# Mutating a nanobody against a sigma factor domain protein

The target is an RNA polymerase sigma factor 70 region 4 type 2 domain-containing protein from Pseudonocardiaceae.

Target sequence: MVAASPDQDVSMDLRRAMASLPPRQRAAVVLRYWEDLPITEVAQLLGCTEGTVKSQCAKALATLRGQVSVPVE

Starting nanobody (the binder), numbered sequentially along the chain: QVQLQESGGGLVQPGGSLRLSCAASGSISSFNIMGWYRQAPGKQRELVAAITITGITEYADSVKGRFTISRDNAKNTVYLQMNSLKPEDTAVYYCTADSFELDLEYWGQGTQVTVSS

Predicted structure:
Amino acid sequence: MVAASPDQDVSMDLRRAMASLPPRQRAAVVLRYWEDLPITEVAQLLGCTEGTVKSQCAKALATLRGQVSVPVE
Amino acid sequence: QVQLQESGGGLVQPGGSLRLSCAASGSISSFNIMGWYRQAPGKQRELVAAITITGITEYADSVKGRFTISRDNAKNTVYLQMNSLKPEDTAVYYCTADSFELDLEYWGQGTQVTVSS
């Protein structure tokens, strides 16, 4: 049986976790942490304040932690 | 109160094109992010495309080069031009609009796109 590669499996899990975020939280995390843009530029691109970027990122990280913390059993 | 009105779905043959539209009406005059998600039977809902109020776009890998998202901020409307459609594009397409100020996202009721010969 040919299973998907480990990198592909991790990428699918990450995609599912990111898909659970509201679009505004996903966008903030992607621009801030994946694109590594300064928070001032992220705020400008999203049309919001730096404080809002920070709060949306914090909400996103809390949600992602909760999904990892949920036990199967 | 916000209402999202989707239009443009339907039945089309492979290789064809469709243009989806979604107009937002109500008490909010602008949205930081507008976009499209889709869900095929038995599958998870997935991002298709998103566009920020400043015009930054994101696309799912499966649709890059074939789909183009755009928005008209004056009309509070988002569009999805879908070209070179394939049977795997068959899904219900949902419009989204997202406000940082209200910390809320809004979803349309969905429009069916069916690609079949």

All structures and binding effects here are computed estimates that only experiments could confirm.

## Candidate 1: D103T

D103T is predicted to impair binding relative to the starting design, the first incumbent. The binder's Asp103, in CDR3, forms salt bridges with target Arg24 and Lys59 and hydrogen-bonds to Gln56, while its backbone bonds to Arg24. Threonine only grazes these residues, probably because its short, branched side chain is poorly shaped to reach them.

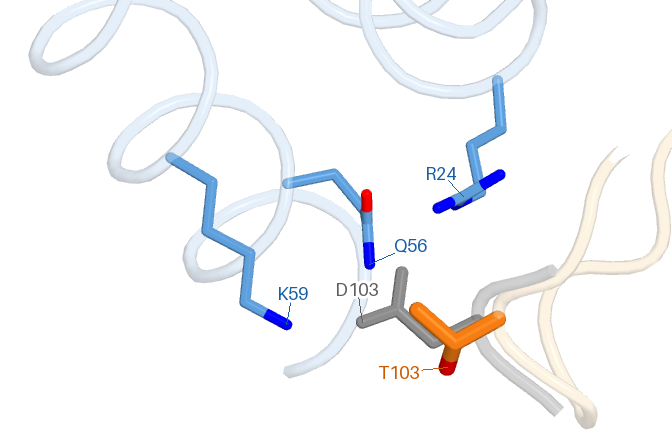
D103T beside target Arg24, Gln56 and Lys59, with the old side chain gray, the new one orange and target residues blue. Dashes in these pictures mark polar contacts in a single prediction; the text follows the consensus of the predictions, so the two can differ.

## Candidate 2: T54G + L104R

With T54G + L104R, predicted association is on par with the incumbent. In CDR2, Thr54 rests against target Leu45 and hydrogen-bonds to its backbone; glycine loses the packing but bonds backbone to backbone. In CDR3, Arg104 is as peripheral to target Arg24 as leucine was. Neither original side chain appears essential, and neither mutation is kept.

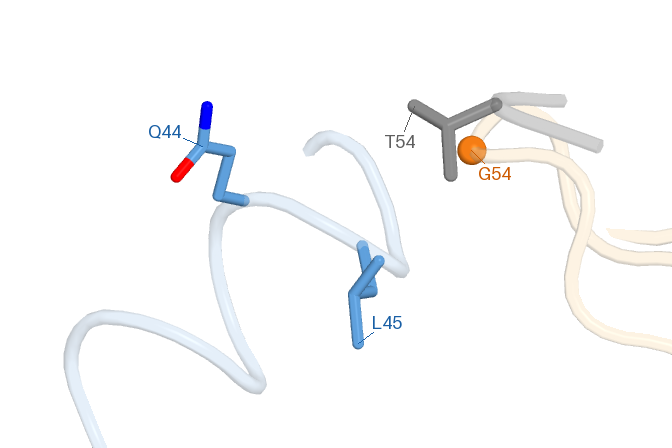
T54G beside target Gln44 and Leu45.

## Candidate 3: F100E

If F100E is applied, predicted binding drops sharply. The Phe100 ring in CDR3 nestles among target Arg24, Leu46, Cys48, Thr52 and Gln56. The glutamate variant cannot be placed reliably, but the likely trouble is exchanging a broad ring for a charge that is costly to bury in a partly nonpolar pocket.

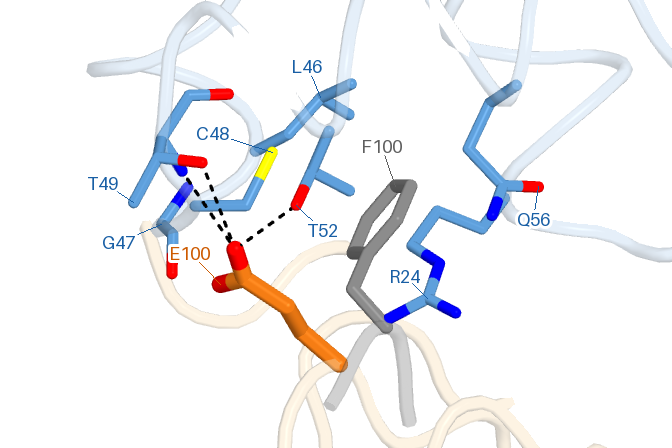
F100E among target Arg24, Leu46, Cys48, Thr52 and Gln56.

## Candidate 4: D103Y

In the model, D103Y probably lowers affinity. No dependable binding geometry emerges, so the new contacts are unknown. A bulky, rigid ring may be unable to reproduce aspartate's polar links to target Arg24, Gln56 and Lys59.

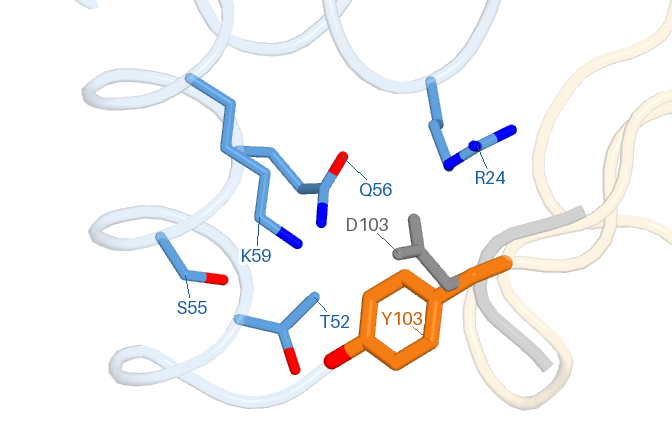
D103Y near target Arg24, Gln56 and Lys59.

## Candidate 5: T54M + D98G

When T54M + D98G is introduced, the computed verdict is severe impairment. Asp98 in CDR3 lies against target Pro23 and Arg24, engaging the arginine through both a salt bridge and a hydrogen bond to its backbone. Glycine has no side chain to do this, and methionine lacks Thr54's hydroxyl near target Leu45. The variant's placement is uncertain, and the mutations' effects cannot be separated.

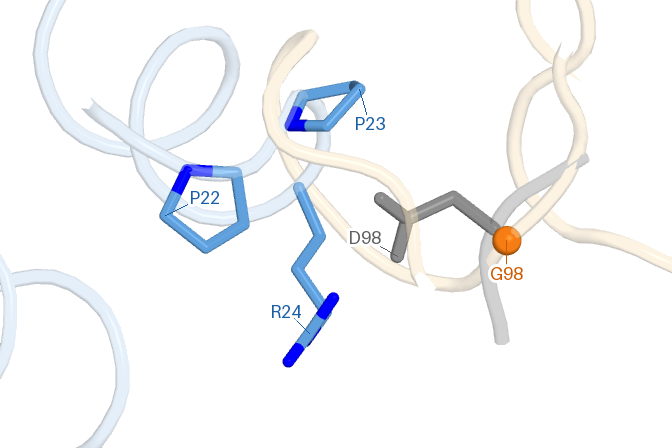
D98G near target Pro22, Pro23 and Arg24, with the variant laid onto the earlier design's pose.

## Candidate 6: D98N + D103E

With D98N + D103E in place, the binder is expected to bind less well. Both aspartates form salt bridges with target Arg24; one is now neutralized and the other lengthened. Either change could disturb that arrangement, but the modelled complex is too uncertain to show how.

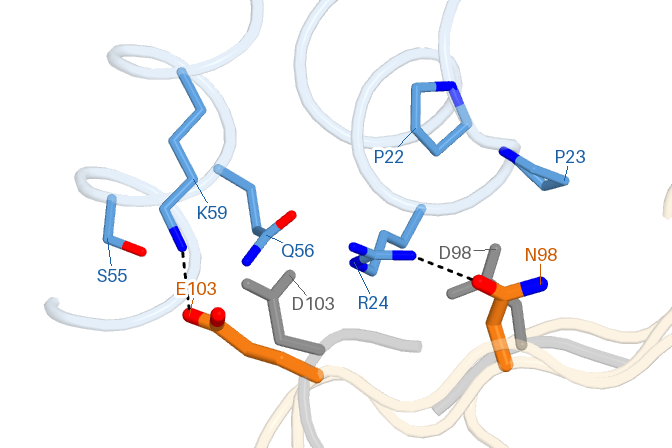
D98N + D103E around target Pro23, Arg24, Gln56 and Lys59.

## Candidate 7: T54G + D98A

T54G + D98A brings a predicted impairment. Gly54 again bonds to the backbone of target Leu45. Ala98 still touches target Arg24 but loses the salt bridge, the hydrogen bond and the contact with Pro23. A new backbone bond from binder Leu104 to Arg24 apparently does not compensate. Since T54G was tolerated in candidate 2, D98A is the likelier cause.

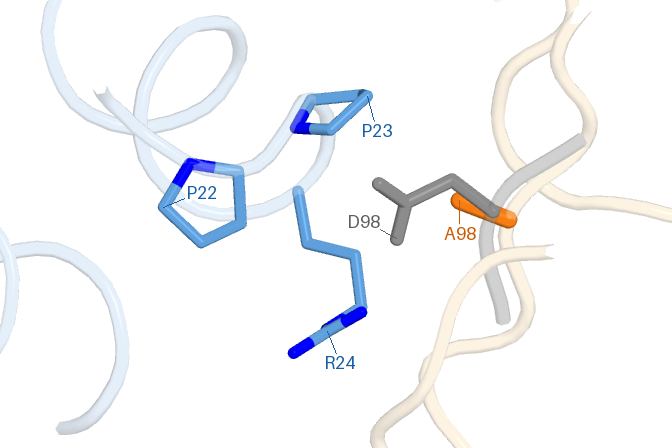
D98A beside target Pro22, Pro23 and Arg24.

## Candidate 8: F100Y

For the binder carrying F100Y, predicted association is favored over the incumbent. Tyrosine preserves the ring's contacts with target Arg24, Leu46, Cys48, Thr52 and Gln56 and adds a hydrogen bond to the Arg24 backbone. Its hydroxyl probably supplies the gain by finding a polar partner at no cost in packing. This candidate becomes the incumbent.

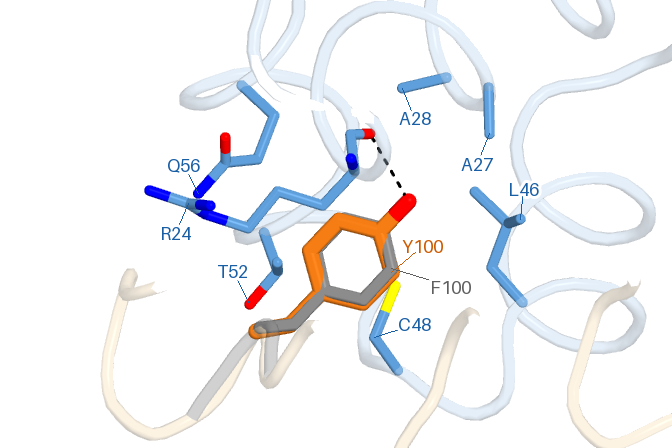
F100Y among target Arg24, Ala27, Ala28, Leu46, Cys48, Thr52 and Gln56.

## Candidate 9: D98Y + Y100S + L104I

Applying D98Y + Y100S + L104I sends predicted binding far down, and no trustworthy arrangement is found. The binder gives up both the Asp98 charge beside target Arg24 and the pocket-filling ring at position 100. Those losses plausibly dominate, so little can be learned about the conservative change at 104.

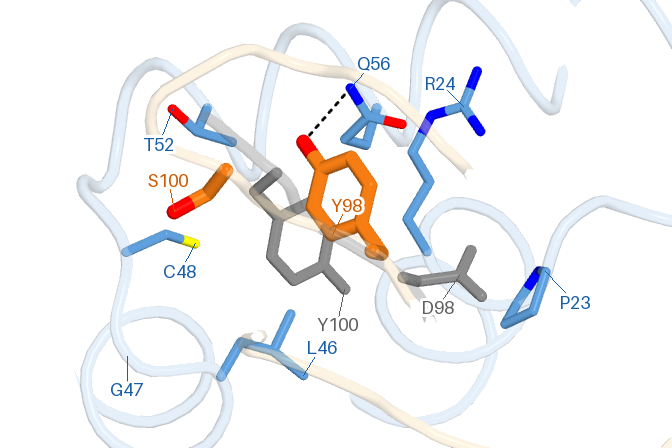
D98Y and Y100S near target Pro23, Arg24, Leu46, Cys48, Thr52 and Gln56.

## Candidate 10: Y100L

According to the model, Y100L probably reduces affinity. Leucine still meets target Arg24, Leu46, Thr52 and Gln56, and its backbone gains a hydrogen bond to Gln56. However, it loses the Cys48 contact and tyrosine's bond to the Arg24 backbone. Hydrophobicity alone seems insufficient in this pocket.

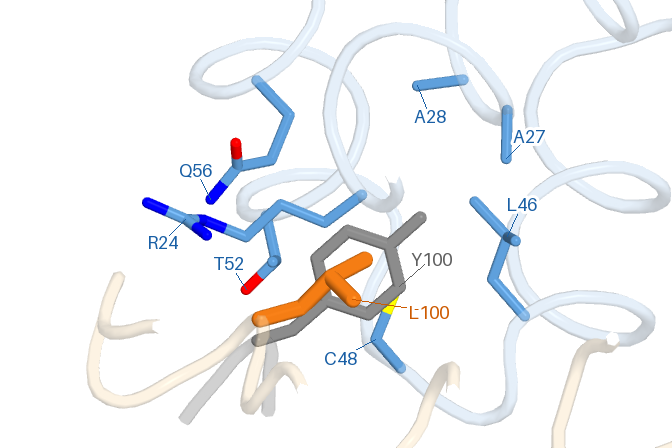
Y100L among target Arg24, Leu46, Cys48, Thr52 and Gln56.

## Candidate 11: D103Q + E105D

With D103Q + E105D, the computed verdict is improvement. Gln103 keeps the backbone bond to target Arg24 and hydrogen-bonds to Lys59, but gives up the salt bridges and the Gln56 bond. In CDR3, Asp105 retains glutamate's salt bridge to Arg24 and now touches target Pro23, while the binder's framework Tyr37 loses that proline. These contacts do not readily explain the gain, though they suggest that position 103 need not be charged. Both mutations enter the incumbent.

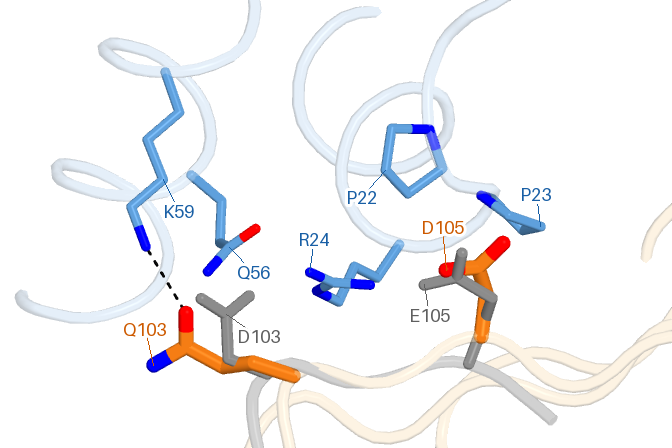
D103Q + E105D beside target Pro22, Pro23, Arg24, Gln56 and Lys59.

## Candidate 12: Y100F

With Y100F in place, the binder is predicted to hold the target less tightly. Phenylalanine touches the same pocket residues but cannot hydrogen-bond to the backbone of target Arg24. This reversal of candidate 8 supports the inference that the hydroxyl itself matters.

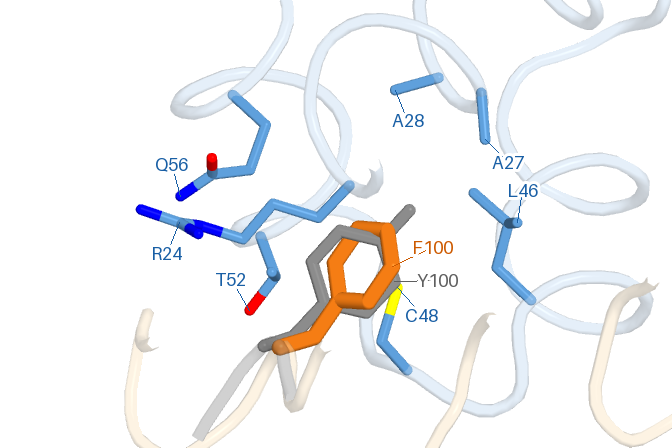
Y100F among target Arg24, Leu46, Cys48, Thr52 and Gln56.

## Candidate 13: D105E

D105E makes essentially no predicted difference. Glutamate preserves the salt bridge to target Arg24 and the Pro23 contact, and also reaches Pro22. Either acid seems to serve, which points to Gln103 as the likelier source of candidate 11's gain. The incumbent retains Asp105.

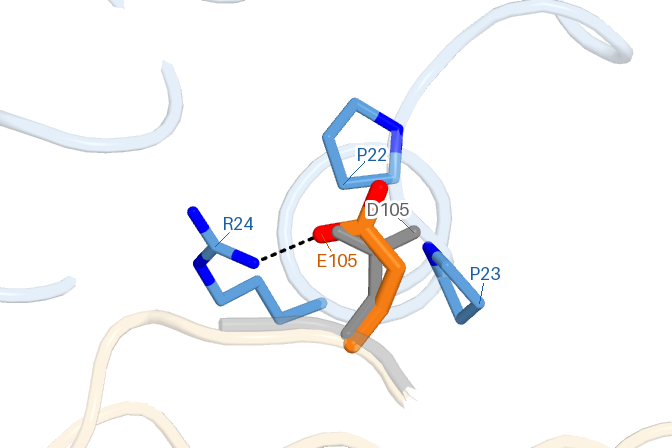
D105E beside target Pro22, Pro23 and Arg24.

## Candidate 14: D98P + Y100L + L104F

For D98P + Y100L + L104F, predicted association is strongly disfavored relative to the incumbent, and the binder's position is unresolved. Y100L was already unfavorable alone. Proline additionally removes the Asp98 charge facing target Arg24 and may distort CDR3, while the effect of the larger residue at 104 is unknown.

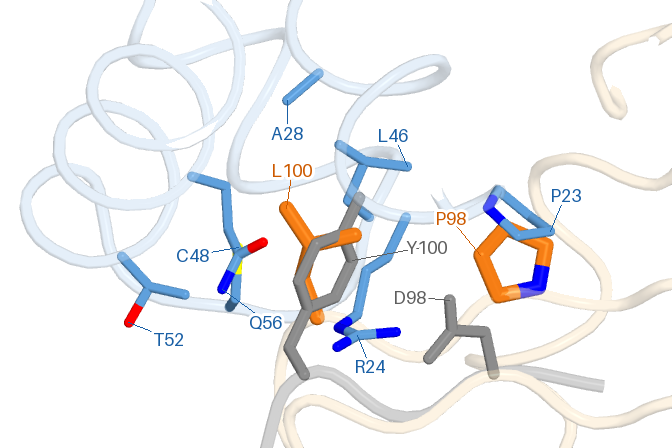
D98P and Y100L near target Pro23, Arg24, Leu46, Cys48, Thr52 and Gln56.

## Candidate 15: D98N

If D98N is applied alone, predicted binding falls steeply. Asparagine still leans on target Arg24 but loses the salt bridge, the hydrogen bond to its backbone and the Pro23 contact. Binder Gln103 also releases target Lys59, and new contacts from binder Ile33, Tyr37 and Asp105 do not appear to make up the loss. Because asparagine nearly matches aspartate in size, the carboxylate is probably what this site needs.

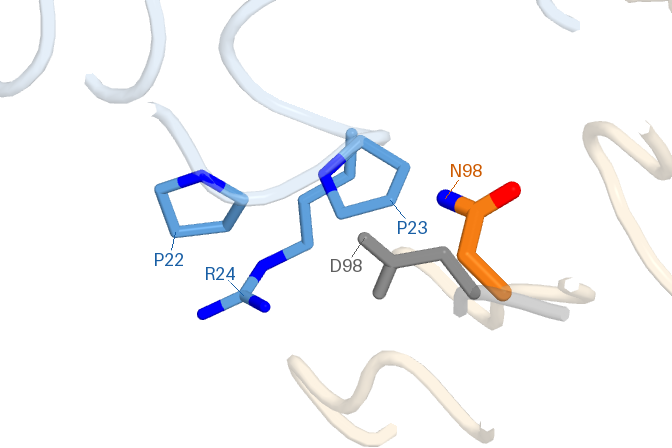
D98N beside target Pro22, Pro23 and Arg24.

## Candidate 16: Y100Q

The model indicates that Y100Q greatly lowers affinity, and it settles on no reliable complex. Glutamine can form hydrogen bonds but lacks the flat ring that spans target Arg24, Leu46, Cys48, Thr52 and Gln56. Polarity alone seems no substitute for filling the pocket.

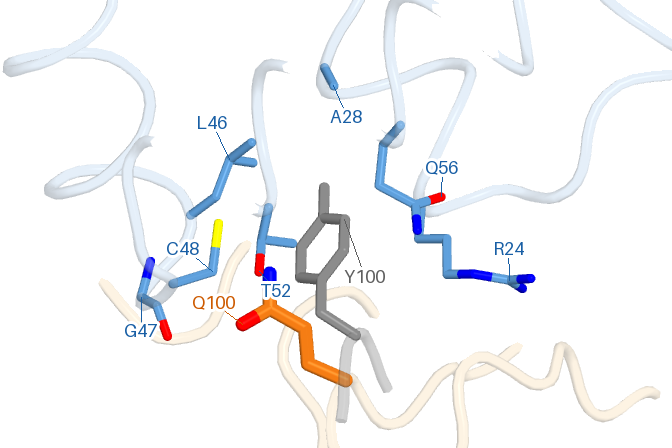
Y100Q near target Arg24, Leu46, Cys48, Thr52 and Gln56, with the variant laid onto the earlier design's pose.

## Candidate 17: I33L + Q103D + L104I

When I33L + Q103D + L104I is introduced, the computed verdict is stronger binding. In CDR1, Leu33 touches target Pro23 and Ala27 as isoleucine did. Asp103 restores the salt bridges to target Arg24 and Lys59 and the hydrogen bond to Gln56. The Ile104 backbone bonds to Arg24, and binder Tyr37 regains target Pro23. The richer polar network may help, but no single mutation can be credited, especially as candidate 11 improved while losing Asp103. All three pass into the incumbent.

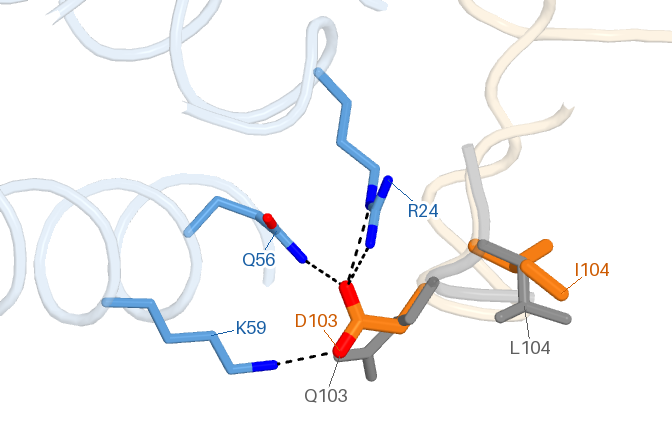
Q103D and L104I beside target Arg24, Gln56 and Lys59.

## Candidate 18: T52V + D98R + S99T

With T52V + D98R + S99T in place, the binder is expected to bind far more weakly. In CDR2, valine lacks the hydroxyl with which binder Thr52 bonds to the backbone of target Leu45. Arg98 puts a positive charge where aspartate paired with target Arg24, whereas Ser99 only skimmed that residue. Repulsion is a plausible cause, but the geometry is uncertain and the mutations are not separated.

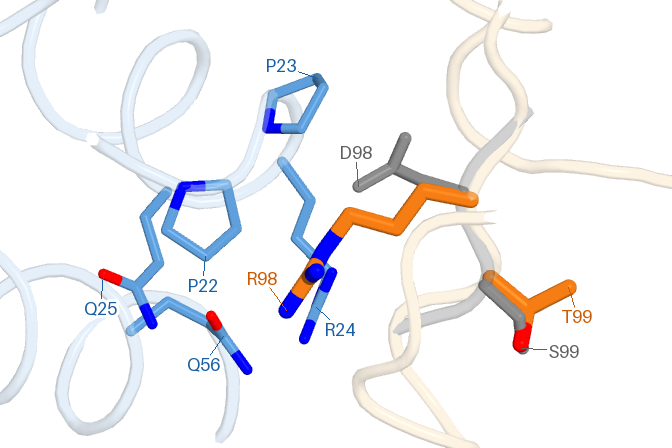
D98R and S99T near target Pro23, Arg24 and Gln56, with the variant laid onto the earlier design's pose.

## What the target asks of a binder

The best design is candidate 17, which differs from the start by I33L + F100Y + L104I + E105D. It is predicted to bind far better than the starting nanobody, with a confidently modelled interface.

Final sequence: QVQLQESGGGLVQPGGSLRLSCAASGSISSFNLMGWYRQAPGKQRELVAAITITGITEYADSVKGRFTISRDNAKNTVYLQMNSLKPEDTAVYYCTADSYELDIDYWGQGTQVTVSS

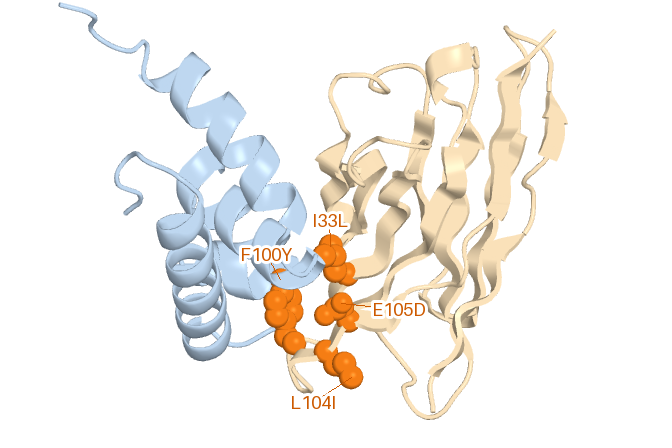
The final complex, with the target pale blue, the binder pale orange and side chains that differ from the start shown as orange spheres.

The predictions favor a CDR3 organized around target Arg24. Binder position 98 calls for aspartate, since every candidate replacing it fares worse. Position 100 favors tyrosine, whose ring fills the pocket beside target Leu46 and Cys48 while its hydroxyl reaches the Arg24 backbone. Position 103 suits a polar side chain able to engage target Lys59, either aspartate or glutamine depending on context. Position 105 accepts either acid, and 104 contributes through its backbone.

Around this core, binder Leu33, Tyr37 and Trp107 cover target Pro23, and binder Glu58 pairs with target Arg26. Binder Asn32, Thr52 and Thr54 hydrogen-bond to the target backbone from Leu45 to Gly47. These supporting positions are not tested individually, although 54 appears to tolerate glycine.

The predictions argue against neutralizing or reversing the charge at 98, replacing the aromatic ring at 100, and placing threonine or tyrosine at 103.